The target is non-specific lipid-transfer protein-like 1 from hoverflies of the tribe Syrphini, possibly a single domain of it. The site spans one face of a helix near the N-terminus and the neighbouring strands and loops.

Target sequence: MNSQVIIEKIMEKMQAVDPAERTIFVIYQFHFTKADGTPSKSFVFDLKDLKIYEGTTDKADGEVTIIDEDFYALVSKKMSLDEYIASGKAKMSGNVSDLKKLVEKYHI

Starting nanobody (VHH): EVQLVESGGGLVQAGGSLGLSCSASGLRLISILMGWYRQAPGKQREFVARIKFSGTTEYADTVKGRFTISRDNAKNTVYLQMNSLKPEDTAVYYCSSLYLRGLEYWGQGTLVTVSS

Folding the sequences together gives this model.
């Protein structure tokens, strides 16, 4: 599944959440790679202001690099994030617990 | 502040073609939905075309097969290619962009005049 289609579905989920029930207020940096490590696109998920954009930021509270083929399985909870991290397939820095909360809140 | 700027309007003969573009300046945000609307003198503003971030499109029946909407997500720009233009297509064309949290912005409009 194309990462843009997946991000569109996540945005639809975010729009459906009652503003009064928001619980996640962090900025998270995503980097996508192909399976061979070749860089693809990067996106910033700004959950403080509920904004998403392509590119990078130096203001992220956490950062993760994910193989683009695994993105759907991770955000749909078909694949365990804990197992993905433990396998060494993810490159991560900053607050990992916020990533888990983000997936739990906005999974598709 | 976000500004949507339309360009490409002008005078064109019936049967001709014209391309419109609309760029969001001052923002890097991914727009969920971008679109074009038009308003002829003395008439209500009407939907023309819209396109989702994924590239999914929708068209008004009156323009299907003649108009093509596209977007460049890296440039936050939406385009409207108008072919086989008719005098009835004469209107001010407005672009719109919808963001998360229901934020919606409109451009100032660009005039398209189709002469018979």
């Amino acid at each position: 599944m194309n990462s843009q289609v997946i991000i569109e579905k996540i945005m639809e989920k975010m729009q459906a959440v009652d503003p009064a029930e928001r619980t996640i207020f962090v900025i998270y940096q995503f980097h996508f790679t192909k399976a061979d490590g070749t860089p693809s696109k990067s996106f910033v998920f700004d959950l403080k202001d509920l904004k998403i954009y392509e590119g990078t930021t130096d203001k992220a509270d956490g950062e993760v690099t994910i193989i683009d083929e695994d993105f759907y399985a991770l955000v749909s909870k078909k694949m365990s994030l804990d197992e993905y991290i433990a396998s060494g397939k993810a490159k991560m820095s900053g607050n990992v617990s916020d990533l888990k909360k983000l997936v739990e809140k906005y999974h598709i | 502040e976000v500004q949507l700027v339309e360009s490409g309007g002008g005078l064109v003969q019936a049967g001709g073609s014209l391309g419109l573009s609309c760029s969001a300046s001052g923002l890097r945000l991914i727009s969920i939905l971008m679109g074009w609307y038009r308003q002829a003198p003395g008439k209500q503003r009407e939907f023309v075309a819209r396109i989702k971030f994924s590239g999914t499109t929708e068209y008004a029946d009156t323009v299907k097969g003649r108009f093509t909407i596209s977007r460049d997500n890296a440039k936050n720009t939406v385009y409207l290619q108008m072919n086989s233009l008719k005098p009835e297509d004469t209107a001010v064309y407005y672009c719109s962009s919808l963001y998360l949290r229901g934020l919606e912005y409109w451009g100032q409009g660009t005039l398209v005049t189709v002469s018979s």

Every structure and binding outcome described here is computed, not measured. Numbering is sequential along each chain and follows no antibody scheme. Target residues are labelled as such; all others, and all swaps, belong to the binder.

In the starting model, I30 in CDR1 lies against target M11, F43, I52 and Y53 and forms a backbone hydrogen bond with target I52. In CDR2, F53 and S54 meet the helix, and K52 forms a salt bridge with target E12. L100 in CDR3 rests on target M11, M14, Q15, L50 and I52.

## Variant 1

After L29Y/I30M/F53T/R101S, the binder is predicted to bind more loosely than the starting design, which is kept. Y29 and M30 reach additional target residues, but T53 gives up the aromatic ring's contacts with target Q4, I7 and M11, instead touching target E8 and hydrogen bonding to target E12. S101 only grazes target D49 and L50. Lost hydrophobic packing may outweigh the gains, although no swap is isolated.

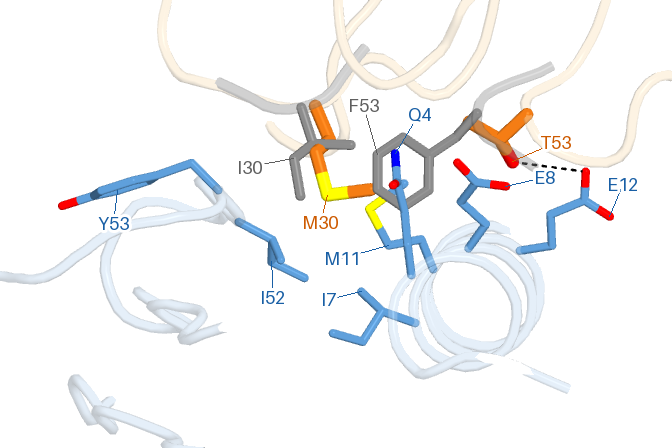
I30M and F53T near target I7, E8, M11 and E12, with old side chains gray, new ones orange and target residues blue. These views use one predicted model apiece and draw its polar contacts as dashes; a bond that most other predictions lack is treated as absent in the text.

## Variant 2

The L29P variant, set against the starting design, is predicted to be a stronger binder and is carried forward. Leucine at this CDR1 position touches target K51, whereas proline also meets target Y53. Elsewhere, L100 leaves target I52 and R101 loses its hydrogen bond to target D49. Proline restricts the backbone, which may hold the adjacent I30 ready to pair with the target strand.

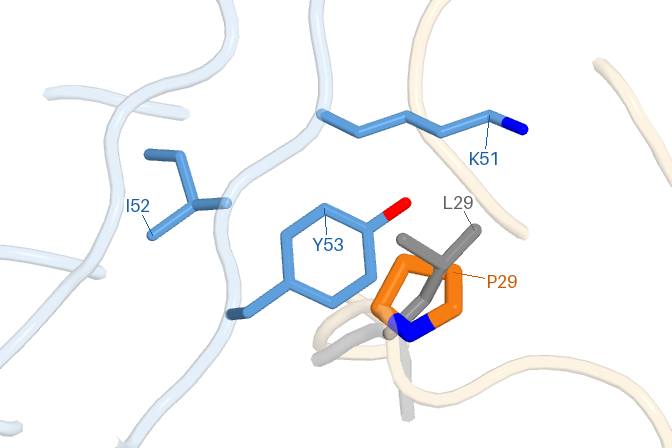
L29P beside target K51, I52 and Y53.

## Variant 3

For P29L/I30V/S31P/F53Y, predicted binding is greatly weakened relative to the best design so far. The binder cannot be placed reliably, so its new contacts are unknown. The swaps remove P29, shorten I30, put proline at a position without steady contact and add a hydroxyl to the ring near target I7 and M11. Any of these could contribute.

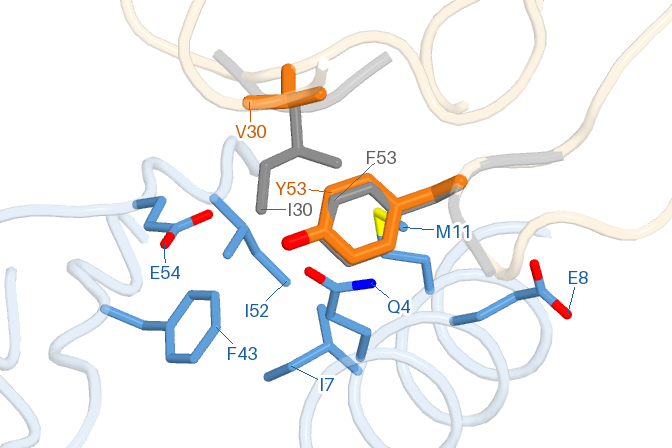
I30V and F53Y, laid onto the earlier design's pose, near target I7, M11, F43 and I52.

## Variant 4

The K52Y/F53V/Y99L/R101Q variant is expected to bind far worse than the best design so far. No dependable binding geometry emerges. Tyrosine cannot reproduce the K52 salt bridge to target E12, and valine offers the helix less surface than F53. These plausible costs cannot be separated from the CDR3 swaps near target Q15.

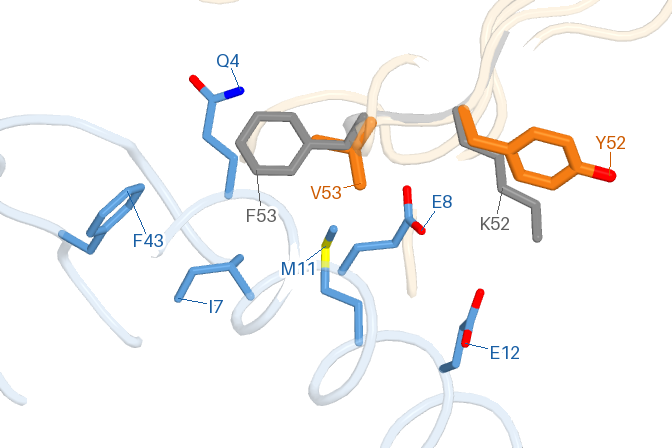
K52Y and F53V, laid onto the earlier design's pose, near target I7, E8, M11 and E12.

## Variant 5

After P29D/I30S/F53M/L100Y, the binder is predicted to bind much more loosely than the best design so far. Its position on the target is uncertain. Aspartate and serine bring polar groups to CDR1 positions that had supplied nonpolar packing, and tyrosine may be too large for the space L100 occupies among target M11, M14, Q15 and L50.

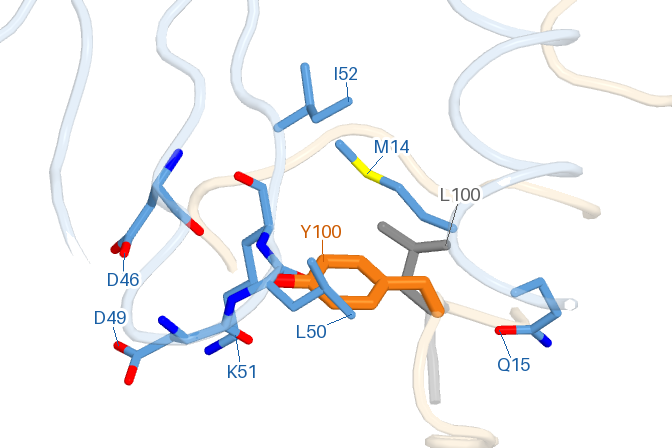
L100Y, laid onto the earlier design's pose, near target M14, Q15, L50 and I52.

## Variant 6

The I30V/S54N variant, set against the best design so far, is predicted to be a far weaker binder. The modelled complex is too uncertain to supply contacts. Valine removes a carbon from the side chain facing target M11 and F43, while asparagine enlarges one beside target V5 and E8. Underfilling, crowding or both may be responsible.

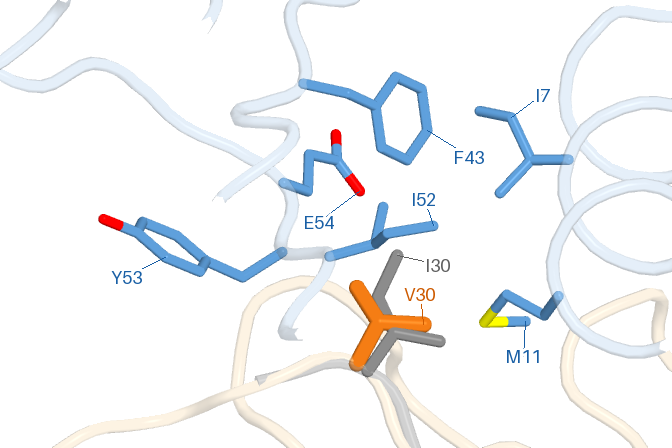
I30V near target M11, F43, I52 and Y53.

## Variant 7

For I30T, predicted binding falls far below that of the best design so far. Threonine keeps the backbone pairing with target I52 and adds hydrogen bonds to the backbone of target I52 and E54. However, it no longer packs against target M11, F43 or I52. This single swap suggests that extra polar bonds cannot replace nonpolar filling between helix and strand.

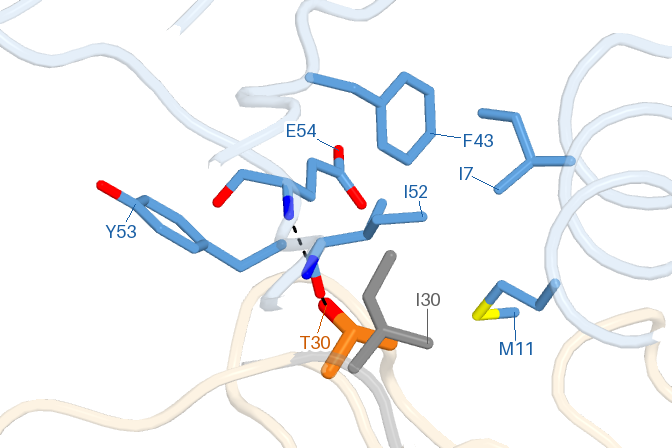
I30T near target M11, F43, I52 and E54.

## Variant 8

The L33Y/S54A variant is expected to bind better than the best design so far, and both swaps are retained. Position 33 in CDR1 has no steady target contact before or after. A54 loses the serine side chain's hydrogen bond to target E8 but keeps the backbone one and still sits against target V5 and E8. The hydroxyl appears dispensable, but the contacts do not explain the gain.

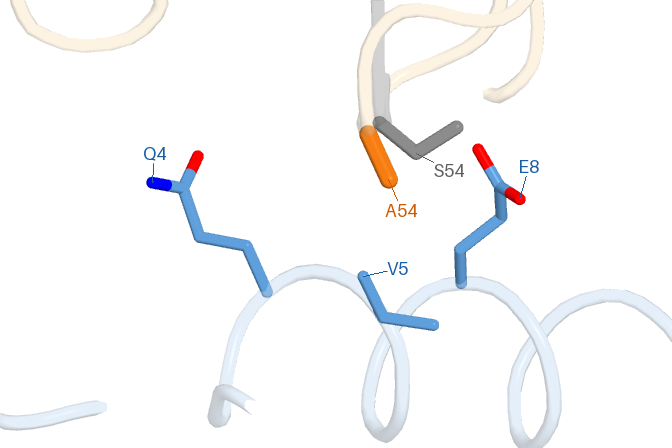
S54A beside target Q4, V5 and E8.

## Variant 9

After A54L/R101I, the binder is computed to bind much more loosely than the best design so far. The prediction settles on no reliable arrangement. Leucine may crowd the helix where alanine fits closely. Isoleucine removes a positive charge near target R22, but also the side chain that hydrogen bonds to the backbone of target D49. Either swap could dominate.

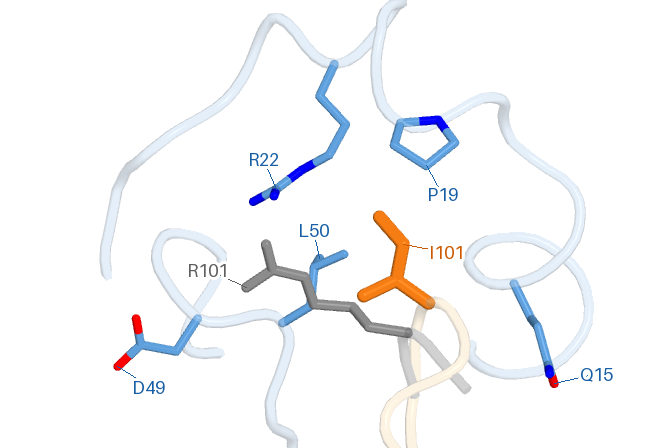
R101I near target R22, D49 and L50.

## Variant 10

The R28T/I32L/F53W/G102N variant, set against the best design so far, is predicted to be a stronger binder, and all four swaps are carried forward. T28 gives up arginine's hydrogen bond to target T56 and only brushes target Y53. Position 32 shifts its packing from target Q15 to target M11 and E12.

W53 keeps contact with target Q4, I7 and F43, drops the packing against target E8 and M11, and hydrogen bonds through its backbone to target Q4 as well as target E8. Framework N73 loses its own bond to target Q4. In CDR3, N102 hydrogen bonds to target Q15, which glycine scarcely reached. Better anchoring along the helix may explain the gain, but no single swap can be credited.

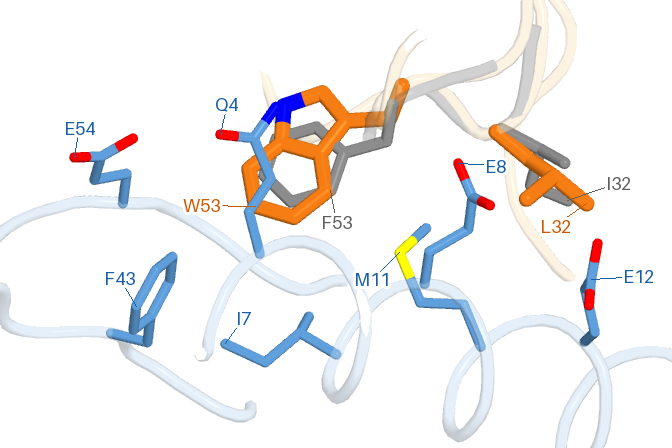
F53W and I32L near target Q4, I7, M11, E12 and F43.

## Variant 11

For T28R/P29L/W53F/N102G, predicted binding is weakened relative to the best design so far. R28 hydrogen bonds to the backbone of target E54 and T56, and L29 keeps proline's partners. F53 loses the backbone bond to target Q4, and G102 loses the bond to target Q15. The added arginine contacts apparently do not compensate for the other reversions.

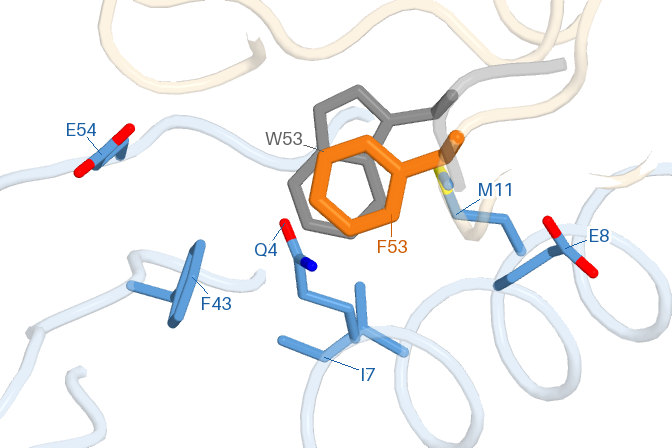
W53F near target Q4, I7, E8, M11 and F43.

## Variant 12

The P29L/I30V variant is expected to bind worse than the best design so far. L29 still touches target K51 and Y53. V30 retains the backbone pairing and most of the hydrophobic contacts, exchanging target Y53 for target I7, while W53 loses its backbone bond to target Q4. These modest shifts do not identify which swap is costly.

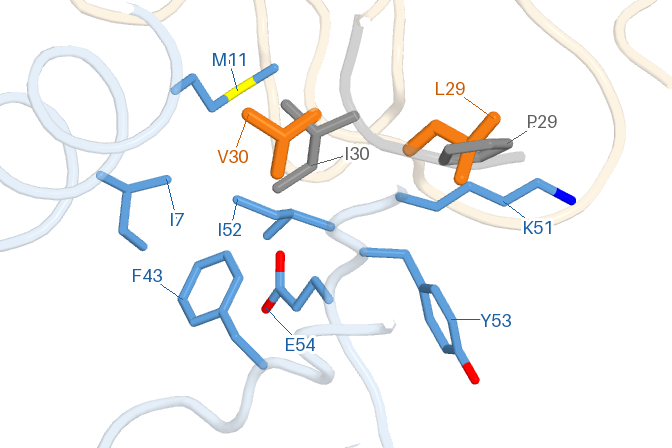
I30V and P29L near target I7, M11, F43, K51 and Y53.

## Variant 13

After L32Y/R101F, the binder is predicted to bind much more loosely than the best design so far. Y32 extends to target E8 and Q15. F101 removes the like-charge pairing with target R22 and spreads over target M14, V17, P19, R22 and L50. Meanwhile, target Q15 loses its packing with L100 and its bond to the N102 side chain, gaining bonds to the CDR3 backbone. The rings may displace their neighbours, but the contacts do not account for so large a drop.

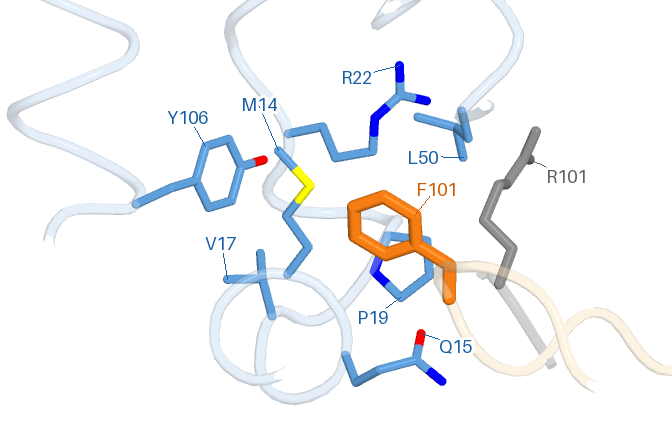
R101F near target M14, V17, P19, R22 and L50.

## Variant 14

The W53N variant, set against the best design so far, is expected to be a weaker binder. Asparagine only skims target Q4 and E8, losing the backbone hydrogen bonds to both and the packing against target I7 and F43. A large ring probably both covers this nonpolar patch and seats the CDR2 backbone against the helix.

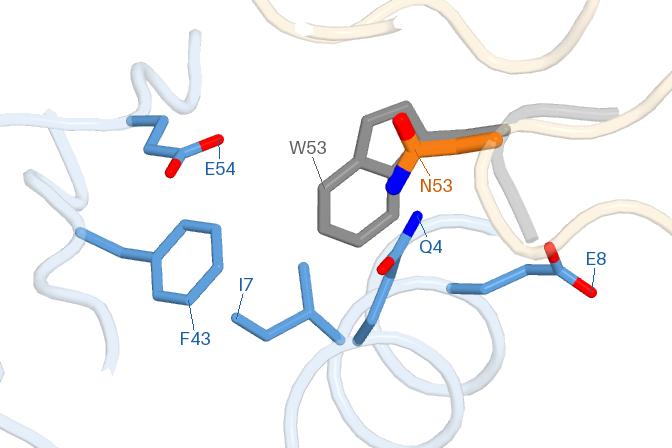
W53N near target Q4, I7, E8 and F43.

## Variant 15

For I30M, predicted binding is weakened relative to the best design so far. Methionine keeps all of isoleucine's partners and also reaches target I7. W53, however, loses target I7 and F43 and its backbone bond to target Q4. The longer side chain seems to compete with tryptophan for the same patch, so shape appears to matter alongside hydrophobicity.

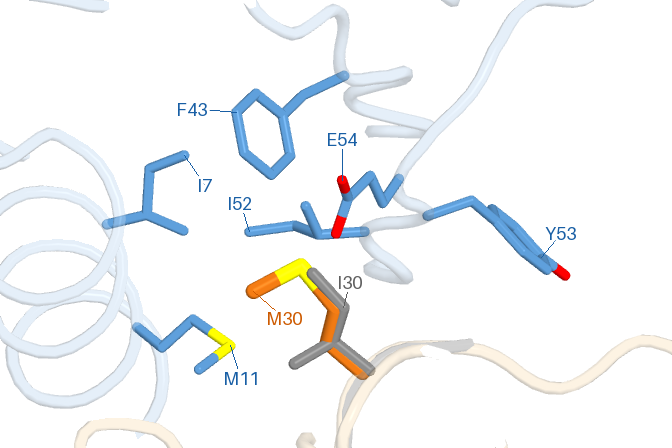
I30M near target I7, M11, F43 and I52.

## Variant 16

The P29I variant is expected to bind worse than the best design so far. Isoleucine touches target K51 but not target Y53, and A54 no longer rests on target Q4. A branched nonpolar side chain may reproduce neither proline's fit against the target's aromatic ring nor its backbone restraint.

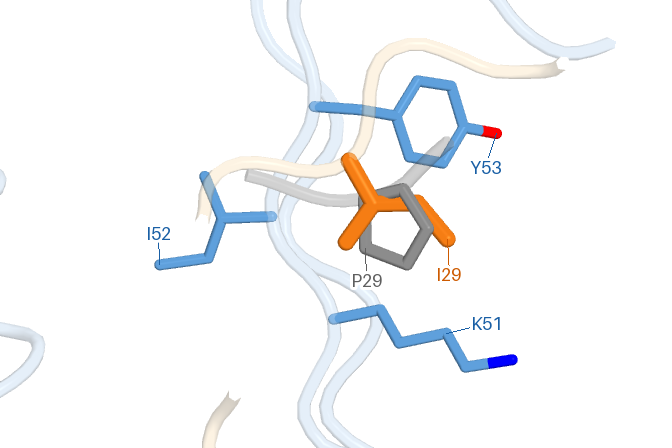
P29I beside target K51, I52 and Y53.

## Variant 17

After P29L, the binder is predicted to bind more loosely than the best design so far. Leucine meets target K51 and Y53 just as proline does, so the contacts offer no explanation, and an effect on loop shape is plausible. Because this swap is unfavorable alone, variant 12 does not establish a separate cost for I30V.

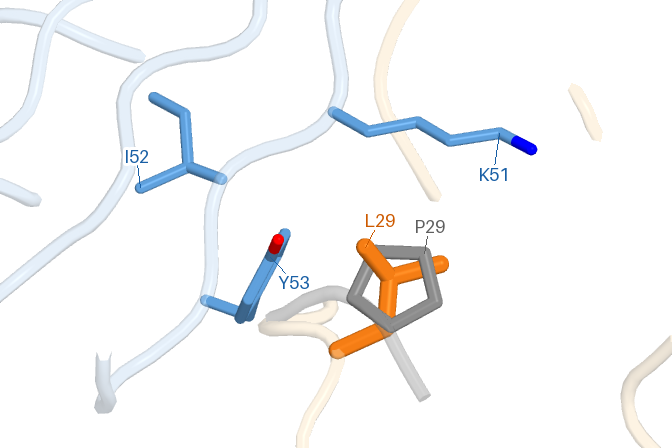
P29L beside target K51, I52 and Y53.

## Final design and target preferences

The best design overall is variant 10, which carries R28T/L29P/I32L/L33Y/F53W/S54A/G102N. It is predicted to bind far better than the starting design, with a confidently modelled interface.

Final sequence: EVQLVESGGGLVQAGGSLGLSCSASGLTPISLYMGWYRQAPGKQREFVARIKWAGTTEYADTVKGRFTISRDNAKNTVYLQMNSLKPEDTAVYYCSSLYLRNLEYWGQGTLVTVSS

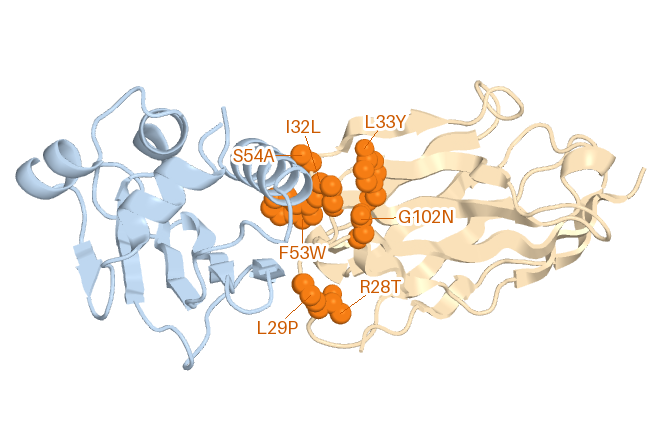
The final complex, with the target pale blue, the binder pale orange and side chains that differ from the start as orange spheres.

The predictions favor a binder that fills the nonpolar surface between the target's helix and strands while making backbone hydrogen bonds on both sides. Single swaps give the clearest support to three positions. Proline is preferred at 29, against target K51 and Y53. Isoleucine suits 30, where it packs against target M11 and F43 and pairs with target I52. A large aromatic residue suits 53, over target I7 and F43.

The remaining interface is supported only by combined swaps and modelled contacts. It comprises aliphatic L32 and L100 around target M11, a positive K52 opposite target E12, a small A54 close to the helix, R101 against target L50, and a polar N102 bonding to target Q15.

The predictions disfavor leucine or isoleucine at 29, a polar or longer side chain at 30, and a small polar one at 53. With less certainty, they also disfavor added bulk at 32, 54 or 100 and replacement of R101, despite its closeness to target R22. Extra contacts alone do not reliably improve predicted binding at this site.